# Fitting a helical minibinder to a charged DUF1476 surface

A surface that mixes charged and hydrophobic side chains poses a chemical problem: a binder must cover the greasy parts without stranding the charges beside them. This largely helical site, on a DUF1476 domain-containing protein from Micavibrio aeruginosavorus, was such a surface. All structures and binding changes here were computational predictions, not observations.

Target sequence: MSNINDREKAFETKYALDQEVMFRIEARAAKLFGLWLAEQAGMSSEDASKYAAGVVSANLDEPGFEDVKRAVRPLIAEKSLPVTEHMMDTQIDHFMEIARVQITEEKK

Starting binder, 63 residues: QNYELSKEVMEYIEKTAKEVFEDVAYDEARKNSSEEARKEFEELLEKLEESFEKRILRALESQ

The two are predicted to dock like this:
Amino acid sequence: MSNINDREKAFETKYALDQEVMFRIEARAAKLFGLWLAEQAGMSSEDASKYAAGVVSANLDEPGFEDVKRAVRPLIAEKSLPVTEHMMDTQIDHFMEIARVQITEEKK
Amino acid sequence: QNYELSKEVMEYIEKTAKEVFEDVAYDEARKNSSEEARKEFEELLEKLEESFEKRILRALESQ
């Protein structure tokens, strides 16, 4: 079946497929977290969507959500939002689970 | 070492990043938004592509 080119393409494809699901889940979770925080800040629907896109962008810099938390702290402080570090961690976990369920159901 | 991804995998990366962009971006910004908004969303799409590609490359390098 495989020659060397076919085996190399199979490895690349396998790794791409393995990464795709988590990439989608993390991007969706970052959007949902951004929308939730924008709602806490009283933003309009349009402003919330733009804010959430920025949160997604921040999530792309490195694995994990530390860059996201760093990016949103200014809003929390500026608007005096009742959002602690623990609440951010809890909400991120919550939206990761929601995104996982959503993405998994969509791929059925 | 630098891995050179196949053309097929690069096309898959671009397709996947576009799908994620459509999932997470504001739809009206993709249509007839201001020049500034369009540029910001085009930059997000490019960043999504780069991020997904980096994930794949790091996974390959871990082997």
């Amino acid at each position: 079946m495989s020659n060397i080119n076919d085996r190399e393409k199979a490895f690349e494809t396998k790794y791409a497929l393995d990464q795709e699901v988590m990439f989608r889940i993390e991007a969706r979770a970052a959007k949902l977290f951004g929308l939730w925080l924008a709602e806490q800040a009283g933003m309009s629907s349009e402003d919330a969507s733009k804010y959430a896109a920025g949160v997604v962008s921040a999530n792309l810099d490195e694995p994990g959500f530390e860059d996201v938390k760093r990016a949103v702290r200014p809003l929390i402080a500026e608007k005096s939002l009742p959002v602690t570090e623990h609440m951010m961690d809890t909400q991120i976990d919550h939206f990761m689970e929601i995104a996982r369920v959503q993405i998994t159901e969509e791929k059925k | 070492q630098n891995y050179e991804l196949s053309k097929e995998v690069m096309e898959y990366i671009e397709k996947t990043a576009k799908e994620v962009f459509e999932d997470v971006a504001y739809d009206e910004a993709r249509k007839n938004s201001s020049e500034e908004a369009r540029k910001e969303f085009e930059e997000l799409l490019e960043k999504l592509e780069e991020s997904f590609e980096k994930r794949i490359l790091r996974a390959l390098e871990s082997q």

Each step mutated the baseline, the best design so far, and mutations were carried forward only where stated.

## 1. E4T+L44A+R55K

Binder Glu4 grazed target Glu12, and Leu44 packed on target Ser57. Arg55 lay against target Gln19 and Phe23 and formed a salt bridge with Glu26.

Predicted binding after these mutations was far weaker. Lys55 kept the bridge but lost target Gln19, Ala44 hardly reached Ser57, and binder Lys47 lost its hydrogen bonds to that serine. The shorter side chains probably left gaps.

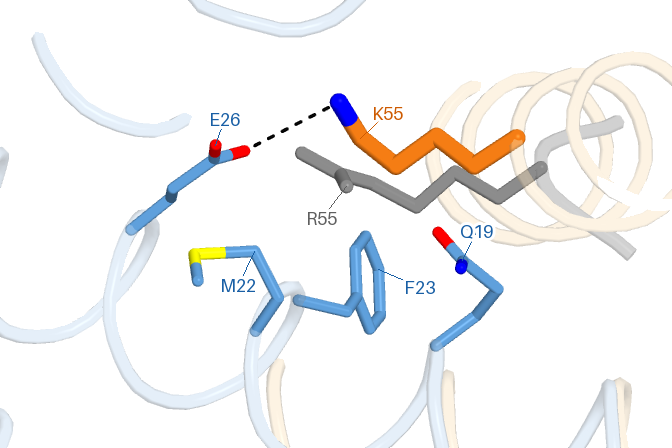
R55K beside target Gln19, Met22, Phe23 and Glu26, with the old side chain gray, the new one orange and target residues blue. The close-ups each come from a single predicted structure, whose polar contacts are dashed; the text goes by what most predictions agree on, which may be fewer bonds.

## 2. L5Q+Y12R

Binder Leu5 rested on target Glu12. Tyr12 covered target Ala16, Leu17 and Glu20, hydrogen-bonding to the last.

This variant greatly underperformed the baseline in predicted binding. Gln5 made no lasting contact, Arg12 only brushed target Thr13, and binder Ser6 lost its hydrogen bonds to target Glu12. Polar replacements apparently suited this patch poorly.

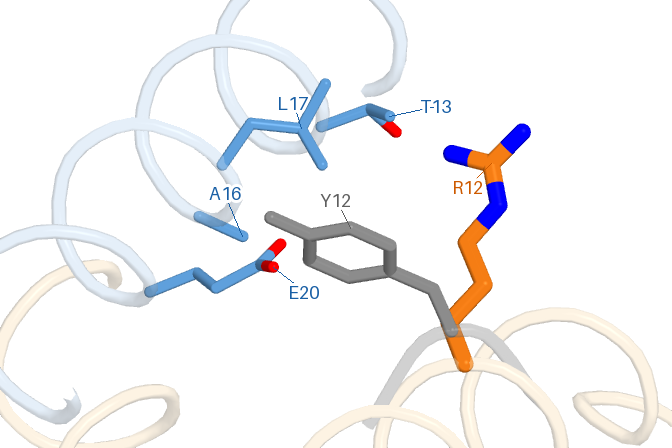
Y12R with target Thr13, Ala16, Leu17 and Glu20.

## 3. Y12R+L44T+F52S

Binder Tyr12 covered target Ala16, Leu17 and Glu20, Leu44 met target Ser57, and Phe52 packed on target Gln19, Glu20 and Phe23.

Together, the mutations were a large setback for predicted binding. No reliable bound arrangement emerged, plausibly because hydrophobic contacts were removed from both binder helices at once.

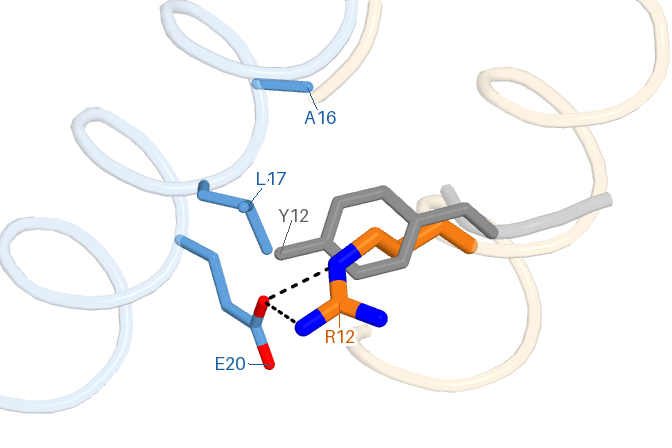
Y12R with target Ala16, Leu17 and Glu20.

## 4. V20N+E40W+F41L

Binder Val20 packed on target Phe23, Glu40 skimmed target Lys50, and Phe41 had no regular partner.

Computationally, the variant bound very unfavorably compared with the baseline. Yet Asn20 still met target Phe23, and Trp40 gained target Ala53 and Gly54, so the contacts did not explain the loss. Burying a polar amide against an aromatic ring may have been costly.

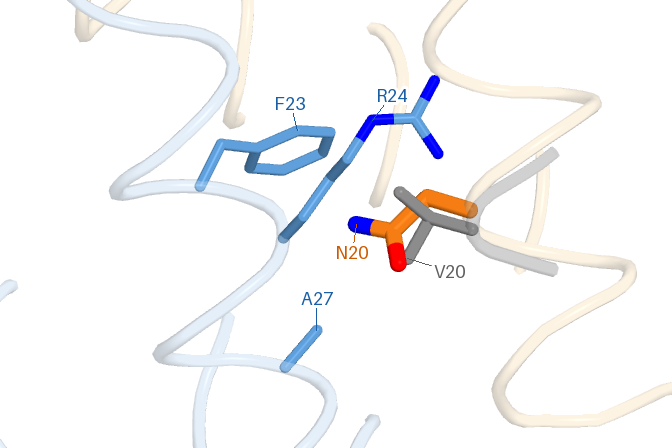
V20N with target Phe23, Arg24 and Ala27.

## 5. D23E+Y26K+L48S

Binder Asp23 formed a salt bridge with target Arg28 and a backbone hydrogen bond to target Lys31. Tyr26 made no consistent contact, while Leu48 packed on target Phe23 and Leu60.

The binder showed a large loss in predicted affinity. Glu23 preserved the aspartate's interactions and Lys26 stayed clear, but Ser48 scarcely reached either hydrophobic partner, making it the likeliest cause.

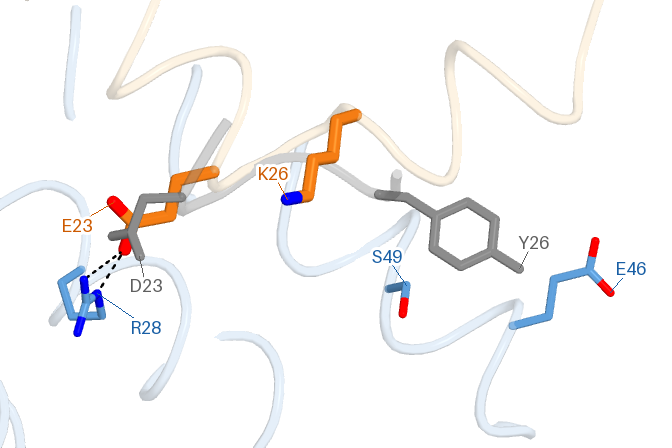
D23E+Y26K with target Arg28, Glu46 and Ser49.

## 6. K47Y+F52A

Binder Lys47 hydrogen-bonded to target Ser57, packed on target Leu60 and paired with Asp61. Phe52 lay on target Gln19, Glu20 and Phe23.

Modelled binding was far weaker, and the binder could not be placed with confidence. Tyrosine could not supply lysine's charge, and alanine probably left a hollow beside target Phe23.

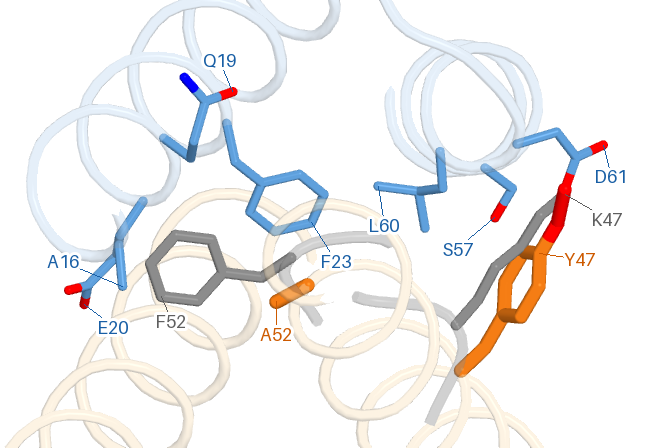
K47Y+F52A with target Gln19, Glu20, Phe23, Ser57, Leu60 and Asp61.

## 7. S6E+E40Y+F52Y

Binder Ser6 made side-chain and backbone hydrogen bonds to target Glu12. Glu40 grazed target Lys50, and Phe52 covered target Gln19, Glu20 and Phe23.

This variant roughly matched the baseline in predicted binding and was not adopted. Glu6 retained the backbone bond but approached the like-charged target Glu8, and Tyr40 made only glancing contacts. Tyr52 kept the ring's packing and added a hydrogen bond to the backbone of target Ala16. Gains and costs may have cancelled.

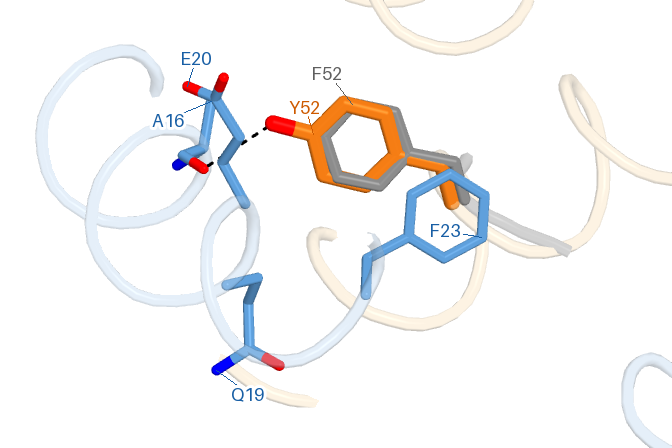
F52Y with target Ala16, Gln19, Glu20 and Phe23.

## 8. D23N+R55Y

Binder Asp23 and Arg55 formed salt bridges with target Arg28 and Glu26, respectively.

Introduced together, the mutations were a major setback for computed binding. Asn23 kept only the backbone bond to target Lys31, while Tyr55 packed on target Phe23 and hydrogen-bonded to Glu26. Neutral groups seemed poor substitutes for the two ion pairs.

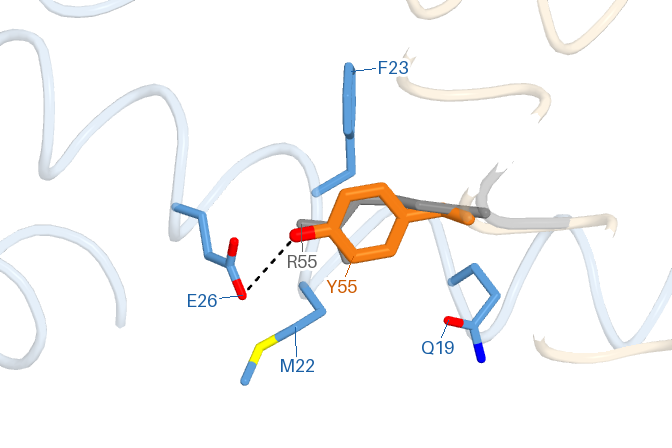
R55Y with target Gln19, Met22, Phe23 and Glu26.

## 9. Y12L+F52L

Both binder rings, Tyr12 and Phe52, touched target Glu20. The first also covered target Ala16 and Leu17, the second Gln19 and Phe23.

Computationally, the variant bound favorably compared with the baseline and replaced it. Leu12 kept the packing without the hydrogen bond, and Leu52 held target Gln19 and Phe23. Binder Val9 gained target Ala16, Thr16 gained target Arg24, and Glu19 no longer crowded target Glu20, although binder Lys15 neared the like-charged Arg24. The smaller hydrophobic pair may have let the helices settle more snugly.

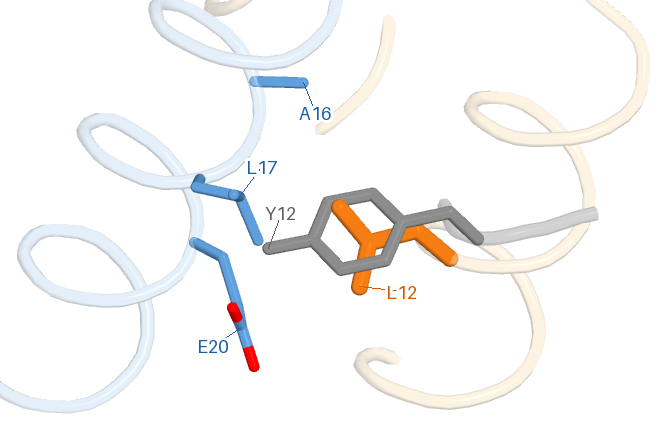
Y12L with target Ala16, Leu17 and Glu20.

## 10. K47S+L52S

Binder Lys47 engaged target Ser57, Leu60 and Asp61, while Leu52 packed on target Gln19 and Phe23.

Predicted affinity fell far below the baseline's, with no dependable pose. Serine was presumably too short for either role. Every variant with serine or alanine at binder position 52 had fared this way, though always alongside other mutations.

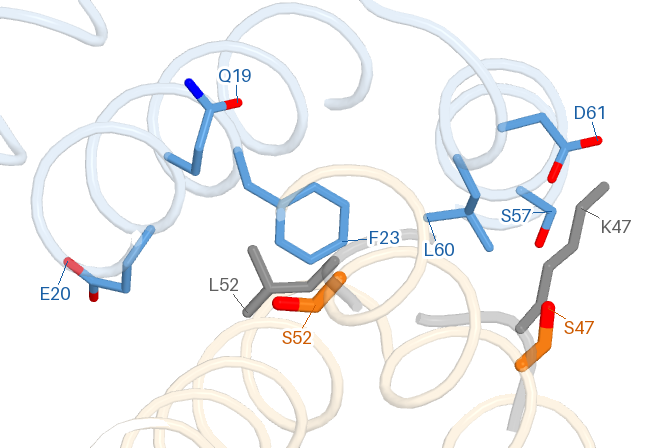
K47S+L52S with target Gln19, Glu20, Phe23, Ser57, Leu60 and Asp61.

## 11. T16D+R55T

Binder Thr16 sat against target Glu20, Phe23 and Arg24. Arg55 packed on target Phe23 and bridged to Glu26.

Predicted binding was much weaker, and the binder's placement was uncertain. Asp16 would have put negative charge beside target Glu20, while Thr55 could not have maintained the salt bridge.

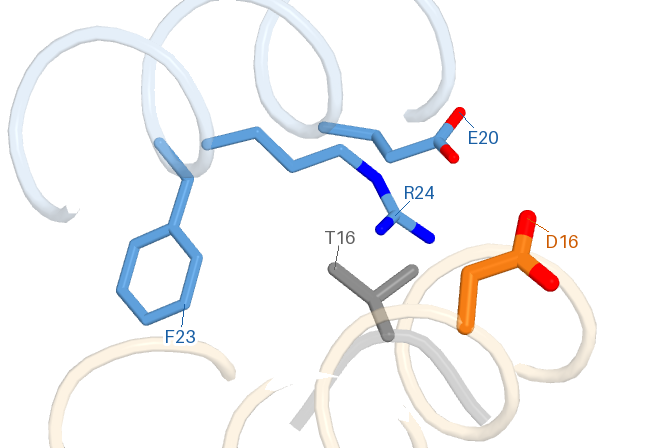
T16D laid onto the earlier design's pose, with target Glu20, Phe23 and Arg24.

## 12. E4D+V9L

Binder Glu4 lightly touched target Glu12, and Val9 packed on target Glu12 and Ala16.

This variant underperformed the baseline in modelled binding. Asp4 lost contact, Leu9 only skimmed target Ala16, and binder Tyr3 and Ser6 lost their hydrogen bonds to target Glu12. The longer leucine may have pushed the binder's N-terminal loop away.

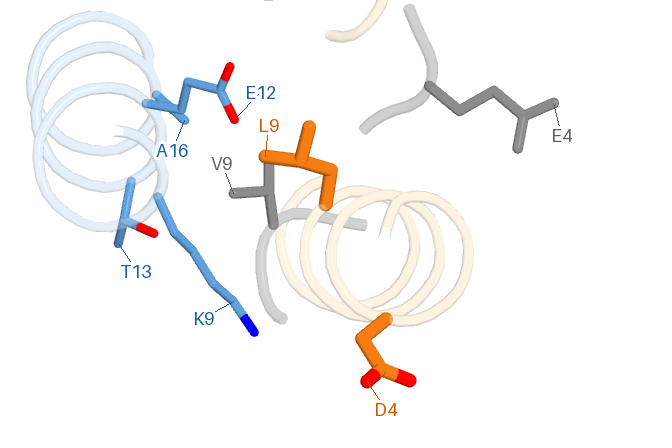
E4D+V9L with target Lys9, Glu12, Thr13 and Ala16.

## 13. S6I+I56V

Binder Ser6 hydrogen-bonded to target Glu12, and Ile56 packed on target Ala16 and Gln19.

The pair was a large setback for predicted binding. Val56 kept both partners, but Ile6 made no stable contact, and binder Tyr3 and Val9 also let go of target Glu12. Unlike Glu6 in step 7, Ile6 lacked even the backbone bond, suggesting that the loop had lost its anchor.

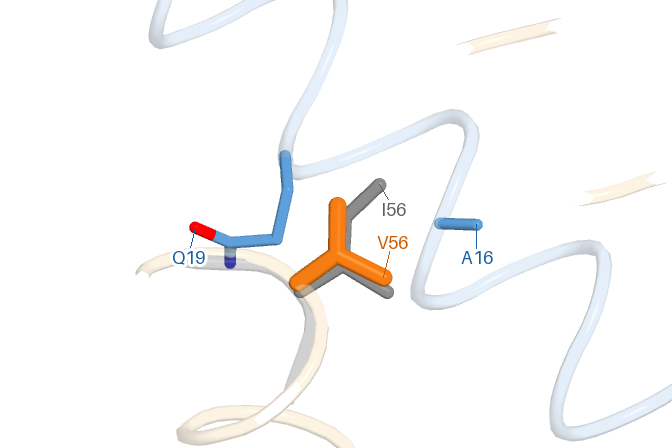
I56V with target Ala16 and Gln19.

## 14. R55D+L60R

Binder Arg55 met target Phe23 and Glu26, while binder Leu60 packed on target Glu12 and Tyr15.

Computationally, the variant bound far less favorably than the baseline, and no trustworthy complex formed. Asp55 would have faced target Glu26 with a like charge, and Arg60 may have disrupted the packing on target Tyr15.

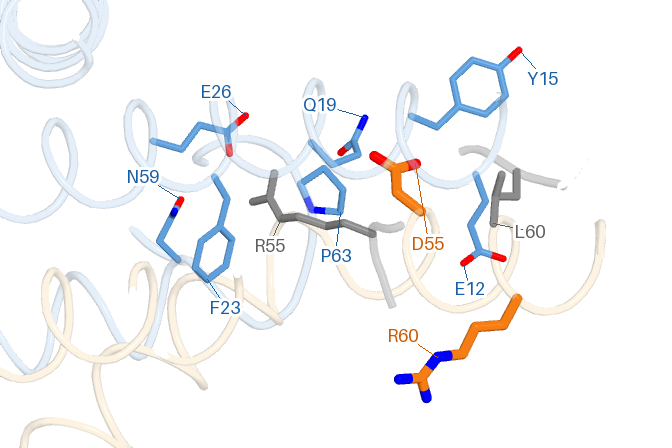
R55D+L60R laid onto the earlier design's pose, with target Glu12, Tyr15, Phe23 and Glu26.

## 15. E19D+E28L+L44F

Binder Glu19 paired with target Arg24, Glu28 sat near the like-charged target Glu46, and Leu44 touched target Ser57.

The binder showed a gain in predicted affinity and became the baseline. Asp19 kept the salt bridge, Leu28 packed on target Ser49 and Lys50, and Phe44 spread across target Val56, Ser57 and Leu60. Relieved repulsion and wider hydrophobic cover could both have contributed.

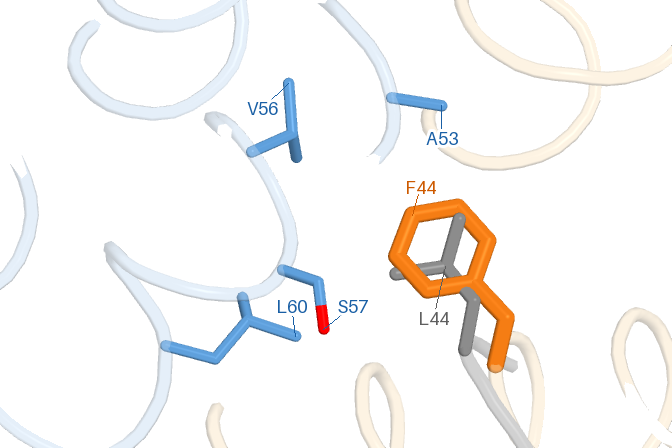
L44F with target Ala53, Val56, Ser57 and Leu60.

## 16. K7E+K31A+K54R

Binder Lys7 and Lys31 had no steady partners, and Lys54 just reached target Asp61.

Predicted binding was about the same, so the baseline stood. Arg54 added a hydrogen bond to the backbone of target Leu60, while Glu7 and Ala31 stayed off the interface. These positions were probably too peripheral to matter much.

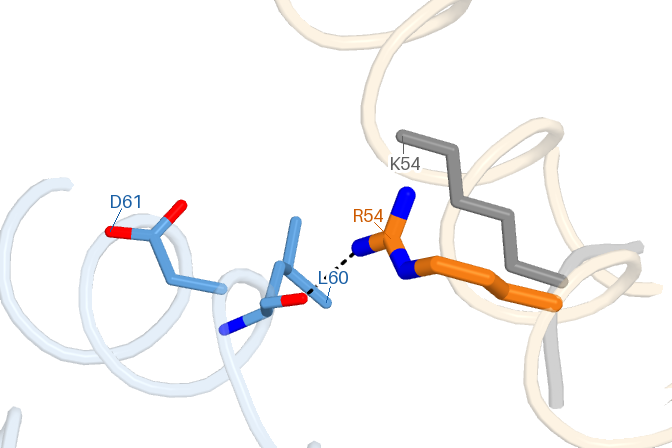
K54R with target Leu60 and Asp61.

## What the predictions favored

The best design came from step 15 and carried Y12L+E19D+E28L+L44F+F52L. It had a confidently modelled interface and far better predicted binding than the start.

Final sequence: QNYELSKEVMELIEKTAKDVFEDVAYDLARKNSSEEARKEFEEFLEKLEESLEKRILRALESQ

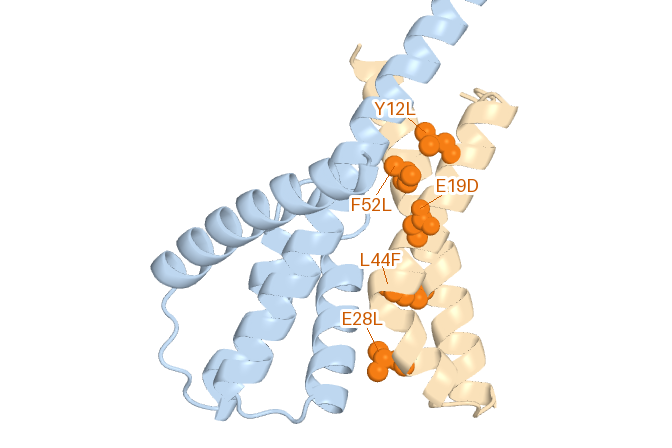
The final complex, with the target pale blue, the binder pale orange and side chains that differ from the start as orange spheres.

Because mutations always came in groups, each residue's role remained an inference. The predictions favored hydrophobic cover around target Phe23, Val56 and Leu60, supplied by binder Val20, Val24, Phe44, Leu48 and Leu52. Binder Leu12 and Ile56 covered target Ala16, and binder Leu60 rested on target Tyr15.

Around this core, they favored matched polar partners: binder Asp19 for target Arg24, Asp23 for target Arg28 and Lys31, Lys47 for target Ser57, and Arg55 for target Glu26. Binder Tyr3 and Ser6 held target Glu12, with compact Val9 alongside.

The patterns to avoid were very small or polar replacements at binder positions 20, 44, 48 and 52, arginine at 12, acids facing target Glu20, Glu26 or Glu46, and mutations that loosened the hold on target Glu12. Every variant that replaced binder Lys47 or Arg55 was predicted to bind far more weakly.